# Tuning a nanobody against the ribonuclease VapC

The nanobody covers a mostly helical patch of the ribonuclease VapC from Hyphomicrobiales, where hydrophobic side chains lie among polar and charged ones, with loops at the margins.

Target: MRALFDVNALIALFTPDHPRADQTHQWLQQHEESGWATFPLTENGFVRVTSQPSFPQFRPIRDAVSMLDNAIKAGHHAFWPDNISITDAGLFDHAKLHGHRQITDAYLLALAVRNGGRLVTFDKRMTIESVRDAKQDHLIILG

Starting binder: DVQLQASGGGSVQAGGSLRLSCVASQNITKFAYIGWYRQVPGSQRERVALIGTIVIDYAGSVEGRFTISRDNAKNSIYLQMNNLKPEDSAVYYCRALLDTPYWGQGTQVTVSS

Structure prediction before any mutation:
Amino acid sequence: MRALFDVNALIALFTPDHPRADQTHQWLQQHEESGWATFPLTENGFVRVTSQPSFPQFRPIRDAVSMLDNAIKAGHHAFWPDNISITDAGLFDHAKLHGHRQITDAYLLALAVRNGGRLVTFDKRMTIESVRDAKQDHLIILG
Amino acid sequence: DVQLQASGGGSVQAGGSLRLSCVASQNITKFAYIGWYRQVPGSQRERVALIGTIVIDYAGSVEGRFTISRDNAKNSIYLQMNNLKPEDSAVYYCRALLDTPYWGQGTQVTVSS
């Protein structure tokens, strides 16, 4: 199953001295045949965060874009359109969304399930119960 | 233990080209990153280019002029350095990252104006 990294996991993957870089790379290496994915929010989020002057390994916007583009062109990448809605009761069990901070994570998991892929995150509190048809192997928690 | 052997340094006039090579004693696909750092006397080592499973990272000062590549079958990485400038003069080090960083011996690059 193709891997969608959330923004934090994507940053760790692209930041050589990040505390979780080794862990994330080792996981990707073991699953590289399945490929990886981005969609508009993870791409935009990566560029926005790494181009902030306060980010420890700050990059100008041009360099952040080039870095992401180089990885996309290196292969095994898919771009997923942002084509689902949090309001869709066929995709989400809204009664199982217990906190406002879960919304983005649930959306990412649903997008991954819809595309036959999996979400990779560091968030140990993330669960599958709010996303219909999600199974445990759709959610990879690193760390 | 990982051993890294760098080669290809030398002297060149500004505008010229050099190609650095680094051979690892182990399968380079095991490393999160492998690539090049450089150092001028009195300064810290600075990142030049790194390559990972999907990541290719360049310092802004070399992007467009330098190209990192790898050959997994030869456990080797390469740095093609084009349009060299005097400020590119440094000792270039091969570095591999797994659980801990491994460093190779330096190779001197000297660019005369």
């Amino acid at each position: 199953m193709r891997a969608l990294f959330d923004v934090n996991a994507l940053i760790a993957l692209f930041t050589p001295d990040h505390p979780r870089a080794d862990q994330t790379h080792q996981w990707l290496q073991q699953h590289e045949e399945s490929g990886w994915a981005t969609f508009p929010l993870t791409e935009n989020g990566f560029v926005r965060v790494t181009s902030q002057p306060s980010f420890p390994q700050f990059r100008p916007i041009r360099d952040a874009v080039s870095m992401l583009d180089n990885a996309i062109k290196a292969g095994h990448h898919a771009f997923w359109p942002d084509n689902i809605s949090i309001t869709d009761a066929g995709l989400f069990d809204h009664a199982k969304l217990h906190g406002h901070r879960q919304i983005t994570d649930a959306y990412l998991l649903a997008l991954a399930v819809r595309n036959g892929g999996r979400l990779v995150t560091f968030d140990k509190r993330m669960t599958i119960e709010s996303v219909r048809d999600a199974k445990q192997d759709h959610l990879i928690i690193l760390g | 233990d990982v051993q890294l052997q760098a080669s290809g340094g030398g002297s060149v006039q500004a505008g010229g080209s050099l190609r650095l090579s680094c051979v690892a004693s182990q399968n380079i696909t095991k490393f999160a990153y492998i690539g090049w750092y450089r150092q001028v006397p009195g300064s810290q080592r600075e990142r030049v280019a790194l390559i990972g499973t999907i990541v290719i990272d360049y310092a802004g000062s070399v992007e467009g002029r330098f190209t990192i590549s790898r050959d997994n079958a030869k456990n080797s990485i390469y740095l093609q350095m084009n349009n060299l400038k005097p400020e590119d003069s440094a000792v270039y080090y091969c570095r591999a990252l797994l659980d801990t960083p491994y460093w190779g011996q330096g190779t001197q690059v000297t660019v005369s104006s």

All structures and binding outcomes here come from computation, not experiment. Numbering runs sequentially along each chain, without an antibody scheme. Each round tests one edit on the template, the best design so far.

## CDR3 and an acidic loop residue

R95D replaces the binder's Arg95, which forms a salt bridge with the target's Asp17. Predicted association is on par with the template, which stays unchanged. Asp95 makes no lasting contact, while the binder's Thr53 gains a hydrogen bond to the target's His25. The salt bridge appears dispensable.

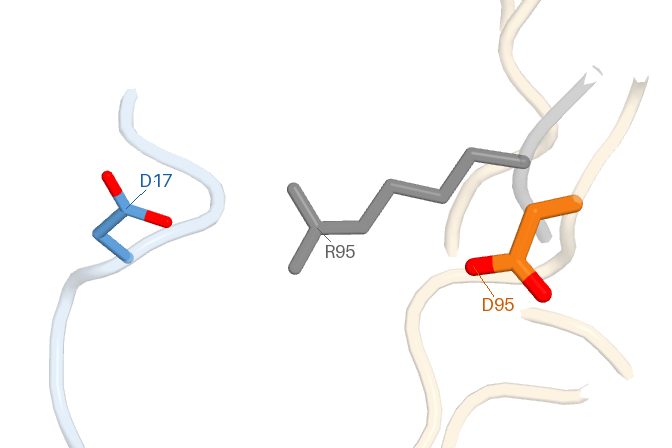
R95D near the target's Asp17, with the old side chain in gray, the new one in orange and target residues in blue. Here and below, any dashes link polar atoms that lie close in one sampled model; some don't hold up in repeat predictions, and the text doesn't count them.

R95Y removes the same bridge to Asp17, this time with an aromatic ring. The modelled grip loosens, and the edit is dropped. The binder has no reliable placement, so there are no contacts to interpret. Since aspartate is tolerated, I suspect the ring rather than the lost charge.

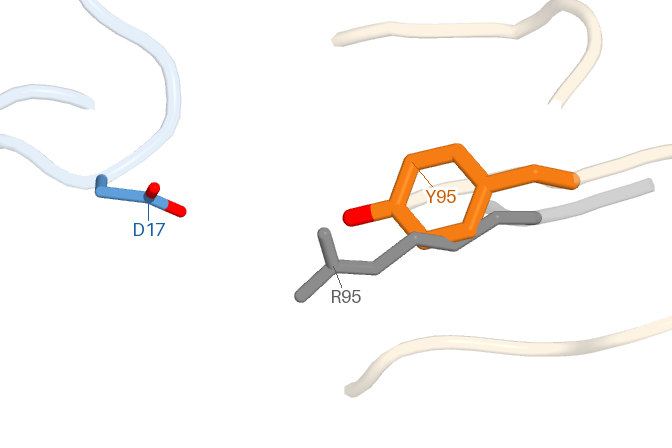
R95Y beside the target's Asp17.

## CDR2 between helix and loop

T53V changes the binder's Thr53, which rests against the target's Leu28. The computed interface improves, and Val53 enters the template. It touches Leu28, Gln29 and Glu32, and the whole binder shifts. In CDR1, Lys30 gains a backbone hydrogen bond to the target's Gln29, Ala32 meets Gln26, and Tyr33 leaves Leu13 and Pro16 to hydrogen-bond with Asp22. The binder's Ile54 leaves the target's Phe14. Swapping a hydroxyl for a methyl keeps the branched shape and probably suits the neighboring leucine better.

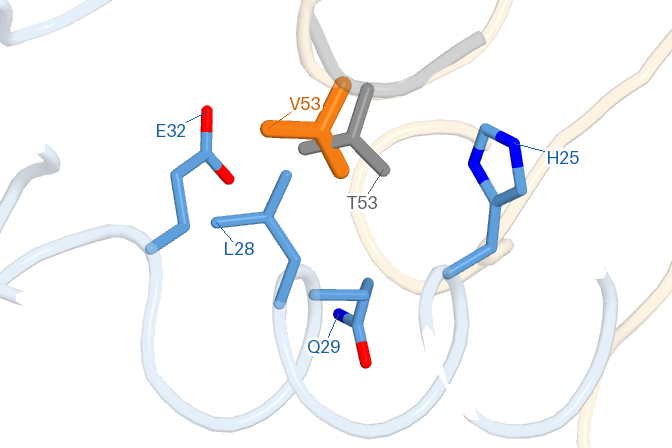
T53V among the target's His25, Leu28, Gln29 and Glu32.

D57F replaces the binder's Asp57, which now lies against the target's Pro16 and pairs with Arg59. Association is predicted to be more favorable, so Phe57 is carried forward. The ring keeps the Pro16 contact, and the binder's framework Glu63 takes over the salt bridge to Arg59. Proline offers a good surface for an aromatic ring, and that plausibly comes at little cost when another carboxylate can serve the arginine.

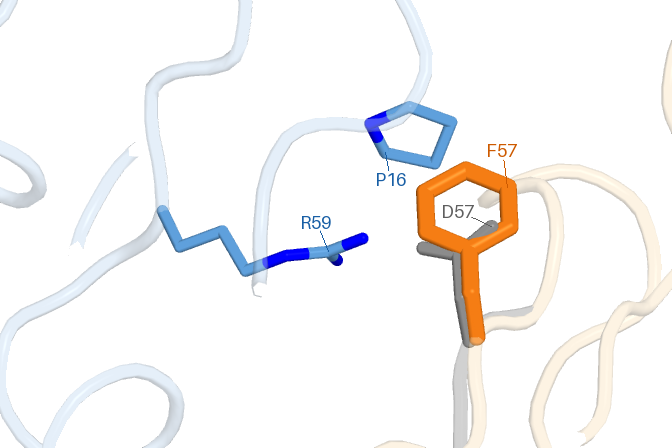
D57F with the target's Pro16 and Arg59.

## CDR1 and CDR2 along the helix

F31H alters the binder's Phe31, which only grazes the target's Gln29. The predicted grip loosens sharply, and Phe31 stays. His31 brushes Gln29 and Glu32, but its CDR1 neighbors suffer: Thr29 loses its backbone hydrogen bond to the target's Gln29, and Ala32 leaves His25 and Gln26. The binder's Arg95 gains a salt bridge to Asp22. Phe31 may matter mainly as a support for the loop's shape.

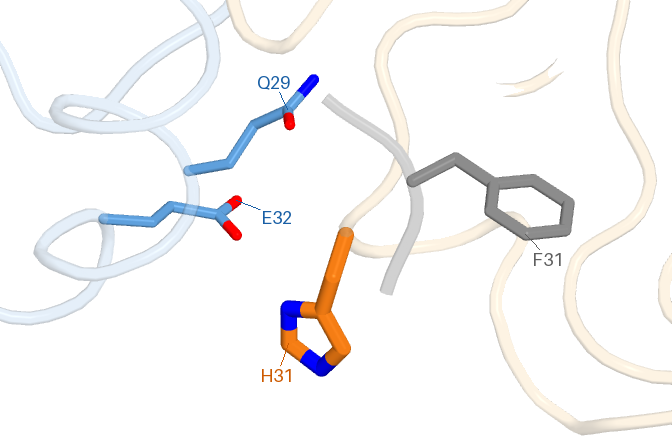
F31H near the target's Gln29 and Glu32.

V53F enlarges the binder's Val53, seated against the target's Leu28, Gln29 and Glu32. The modelled interface is far worse, so valine remains. Phe53 keeps Leu28 and Glu32 and reaches His76, but loses Gln29. Elsewhere, the binder's Arg47 meets the target's Asp17 and Arg95 pairs with Asp22. The ring is probably too large to let the binder sit as before.

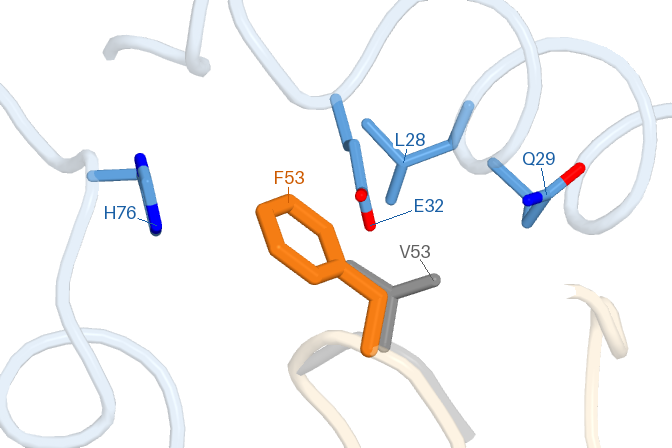
V53F with the target's Leu28, Gln29, Glu32 and His76.

## Backbone contacts with the glutamines

D99E lengthens the binder's Asp99 in CDR3, which has a backbone hydrogen bond with the target's Gln26. Predicted association matches the template, and the edit is not kept. Glu99 makes the same bond, which presumably has no use for the extra methylene.

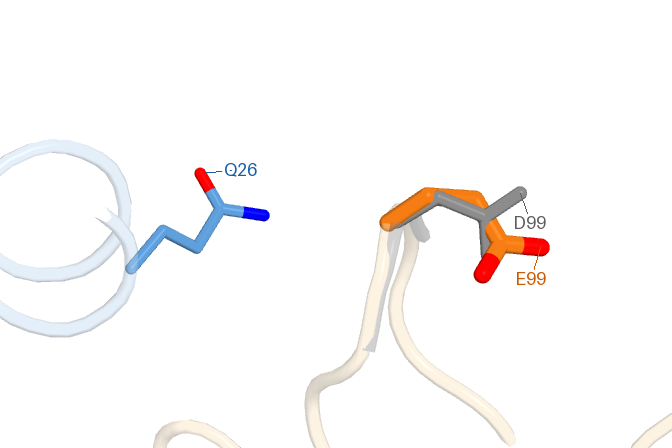
D99E beside the target's Gln26.

K30N changes the binder's Lys30, at this point only lightly touching the target's Gln29. The computed grip holds steady, and the template keeps lysine. Asn30 forms a backbone hydrogen bond with Gln29, but neither that bond nor the loss of positive charge seems to count for much.

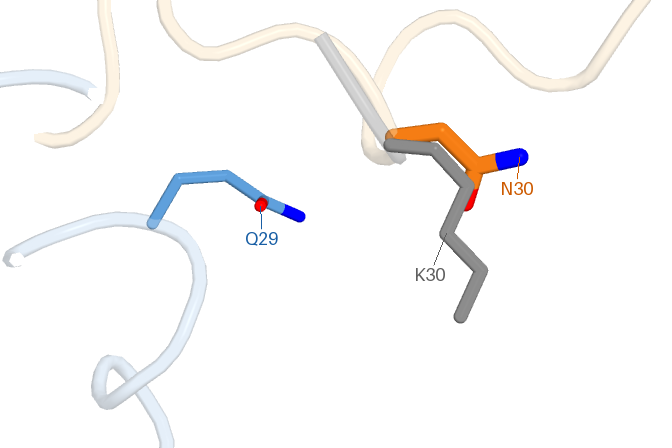
K30N beside the target's Gln29.

## CDR2 and the hydrophobic patch

V53L puts a longer aliphatic side chain where the binder's Val53 meets the target's Leu28, Gln29 and Glu32. The predicted interface is worse, and the edit is set aside. Like phenylalanine, leucine keeps Leu28 and Glu32 but loses Gln29, and the binder's Arg95 again pairs with Asp22. The site seems to prefer a compact nonpolar residue, with a penalty that grows with size.

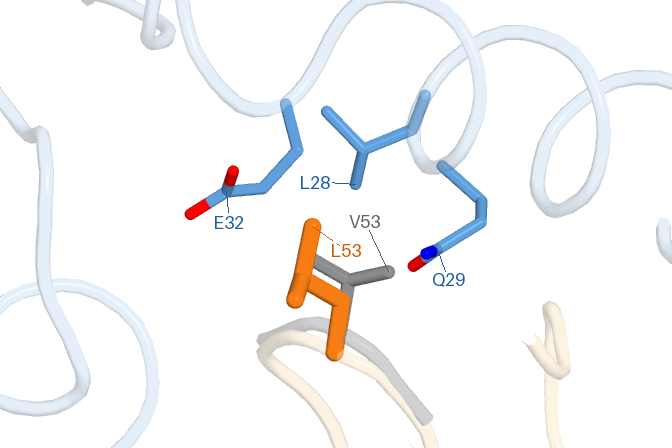
V53L against the target's Leu28, Gln29 and Glu32.

V55E introduces a charge at the binder's Val55, which nestles against the target's Leu13, Phe14 and His25. Association is strongly disfavored in the prediction, so Val55 stays. Glu55 retains only Phe14. The binder rearranges, with Ile54 reaching Phe14, Arg47 meeting Asp17, Arg95 pairing with Asp22 and Tyr33 losing its packing there. The likely cost is shedding water from a carboxylate in largely nonpolar surroundings.

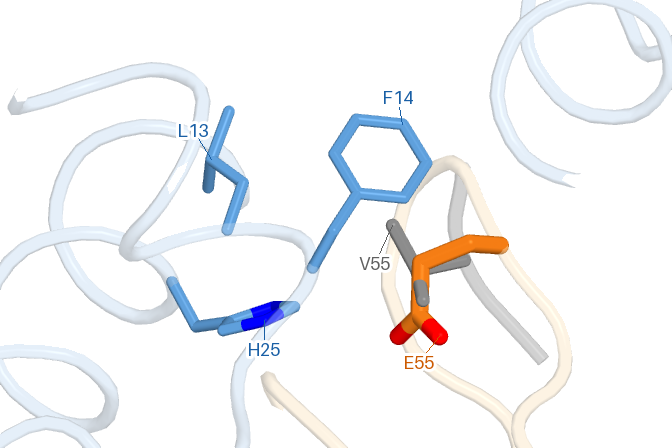
V55E among the target's Leu13, Phe14 and His25.

Y58F removes the hydroxyl from the binder's Tyr58, which makes only glancing contact with the target's Arg59. The modelled grip is about the same, and so the template stands. Phe58 has no persistent partner on the target, suggesting that this position is peripheral.

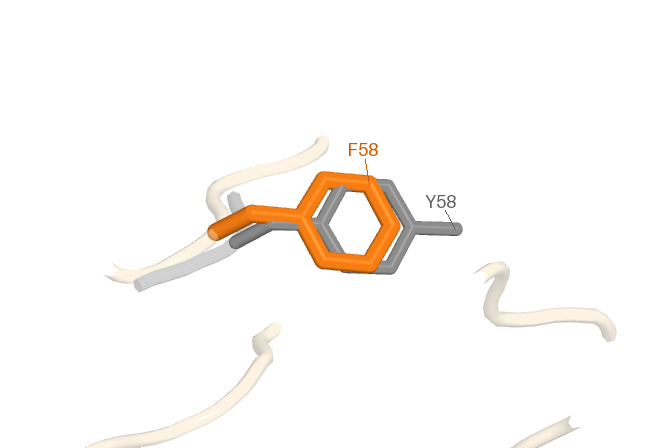
Y58F, with no target residue near enough to draw.

I54L moves the branch point of the binder's Ile54, which fits against the target's Leu28, Trp36 and Ala71. The computed interface is much poorer, and isoleucine is retained. Leu54 keeps Leu28 and Trp36 but misses Ala71, and the binder's Val55 loses the target's Leu13. These isomers are similarly hydrophobic, so shape is the probable cause.

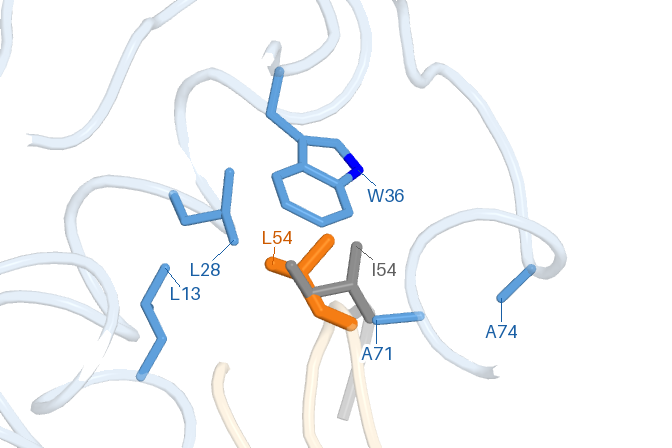
I54L with the target's Leu13, Leu28, Trp36, Ala71 and Ala74.

G52A adds a methyl to the binder's Gly52, which has no regular contact with the target. Predicted association is favored over the template, and Ala52 is adopted. It just brushes the target's His25, while the binder's Val55 loses Leu13. Those contacts hardly explain the gain, though alanine may steady CDR2 by restricting its backbone.

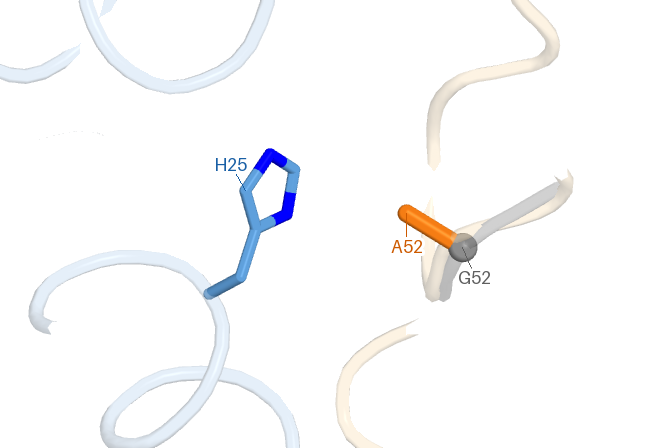
G52A beside the target's His25.

## Around the target's Gln26, His25 and Phe14

D99N neutralizes the binder's Asp99, still linked to the target's Gln26 by a backbone hydrogen bond. The predicted grip is essentially unchanged, and Asp99 stays. Asparagine preserves the bond, as glutamate does, so neither charge nor length seems important among these three residues.

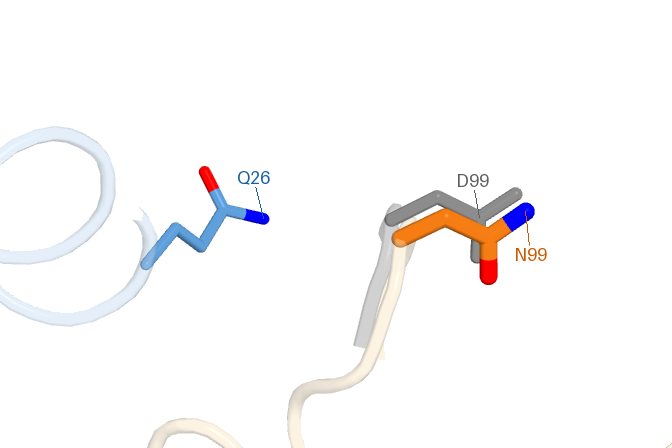
D99N next to the target's Gln26.

A32S adds a hydroxyl to the binder's Ala32, which sits against the target's His25 and Gln26. The modelled interface is far worse, and alanine is kept. Ser32 touches the same two residues, so the contacts leave the loss unexplained. Possibly the hydroxyl is confined without a hydrogen-bond partner.

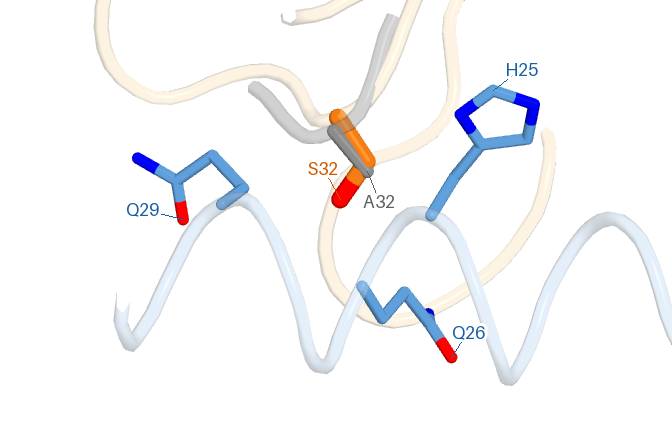
A32S with the target's His25, Gln26 and Gln29.

V55E is now tried on the template carrying Ala52, where the binder's Val55 rests on the target's Phe14 alone. Predicted association is far less favorable, and valine remains. Glu55 still touches Phe14, as the binder's Ile54 and Phe57 now do, and Phe57 also reaches the target's Met67. As before, a charge beside this hydrophobic surface probably costs more than the added contacts repay.

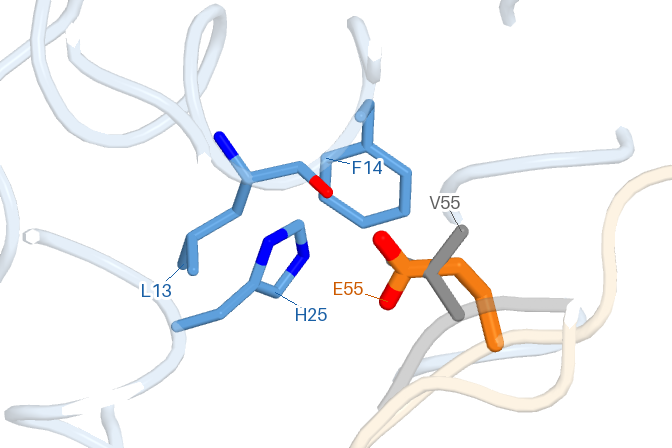
V55E near the target's Leu13, Phe14 and His25.

## What the VapC surface favors

The best design carries G52A, T53V and D57F, all in CDR2. It is predicted to bind far better than the starting nanobody, with a confidently modelled interface.

Final binder: DVQLQASGGGSVQAGGSLRLSCVASQNITKFAYIGWYRQVPGSQRERVALIAVIVIFYAGSVEGRFTISRDNAKNSIYLQMNNLKPEDSAVYYCRALLDTPYWGQGTQVTVSS

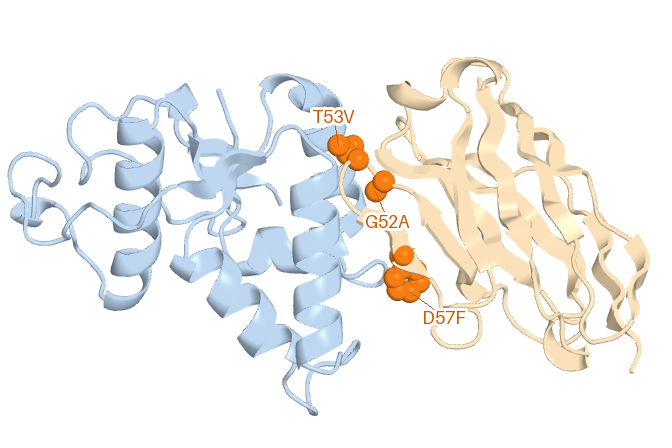
The final complex, with the target in pale blue, the binder in pale orange and the side chains changed from the start as orange spheres.

The predictions favor a closely fitted, nonpolar CDR2. That means alanine at 52, a compact valine at 53 against the target's Leu28, Gln29 and Glu32, and isoleucine at 54 against Leu28, Trp36 and Ala71. Valine suits 55, over the target's Phe14, and phenylalanine suits 57, over Pro16. In CDR1, they favor keeping Phe31 and the small Ala32, which lies against the target's His25 and Gln26.

Polar contacts complete the modelled interface. The binder's Tyr33 hydrogen-bonds to the target's Asp22 and Arg47 pairs with Asp17, though neither is tested by an edit. Backbone hydrogen bonds link the binder's Thr29 to Gln29, and its Leu98 and Asp99 to Gln26. Positions 30, 58 and 99 accept the substitutions tried without predicted gain.

The predictions argue against extra bulk at 53, altered branching at 54, an acid at 55, the more polar replacements at 31 and 32, and tyrosine at 95. A new salt bridge is no assurance of progress either, since the one from the binder's Arg95 to the target's Asp22 appears in several designs predicted to bind less well.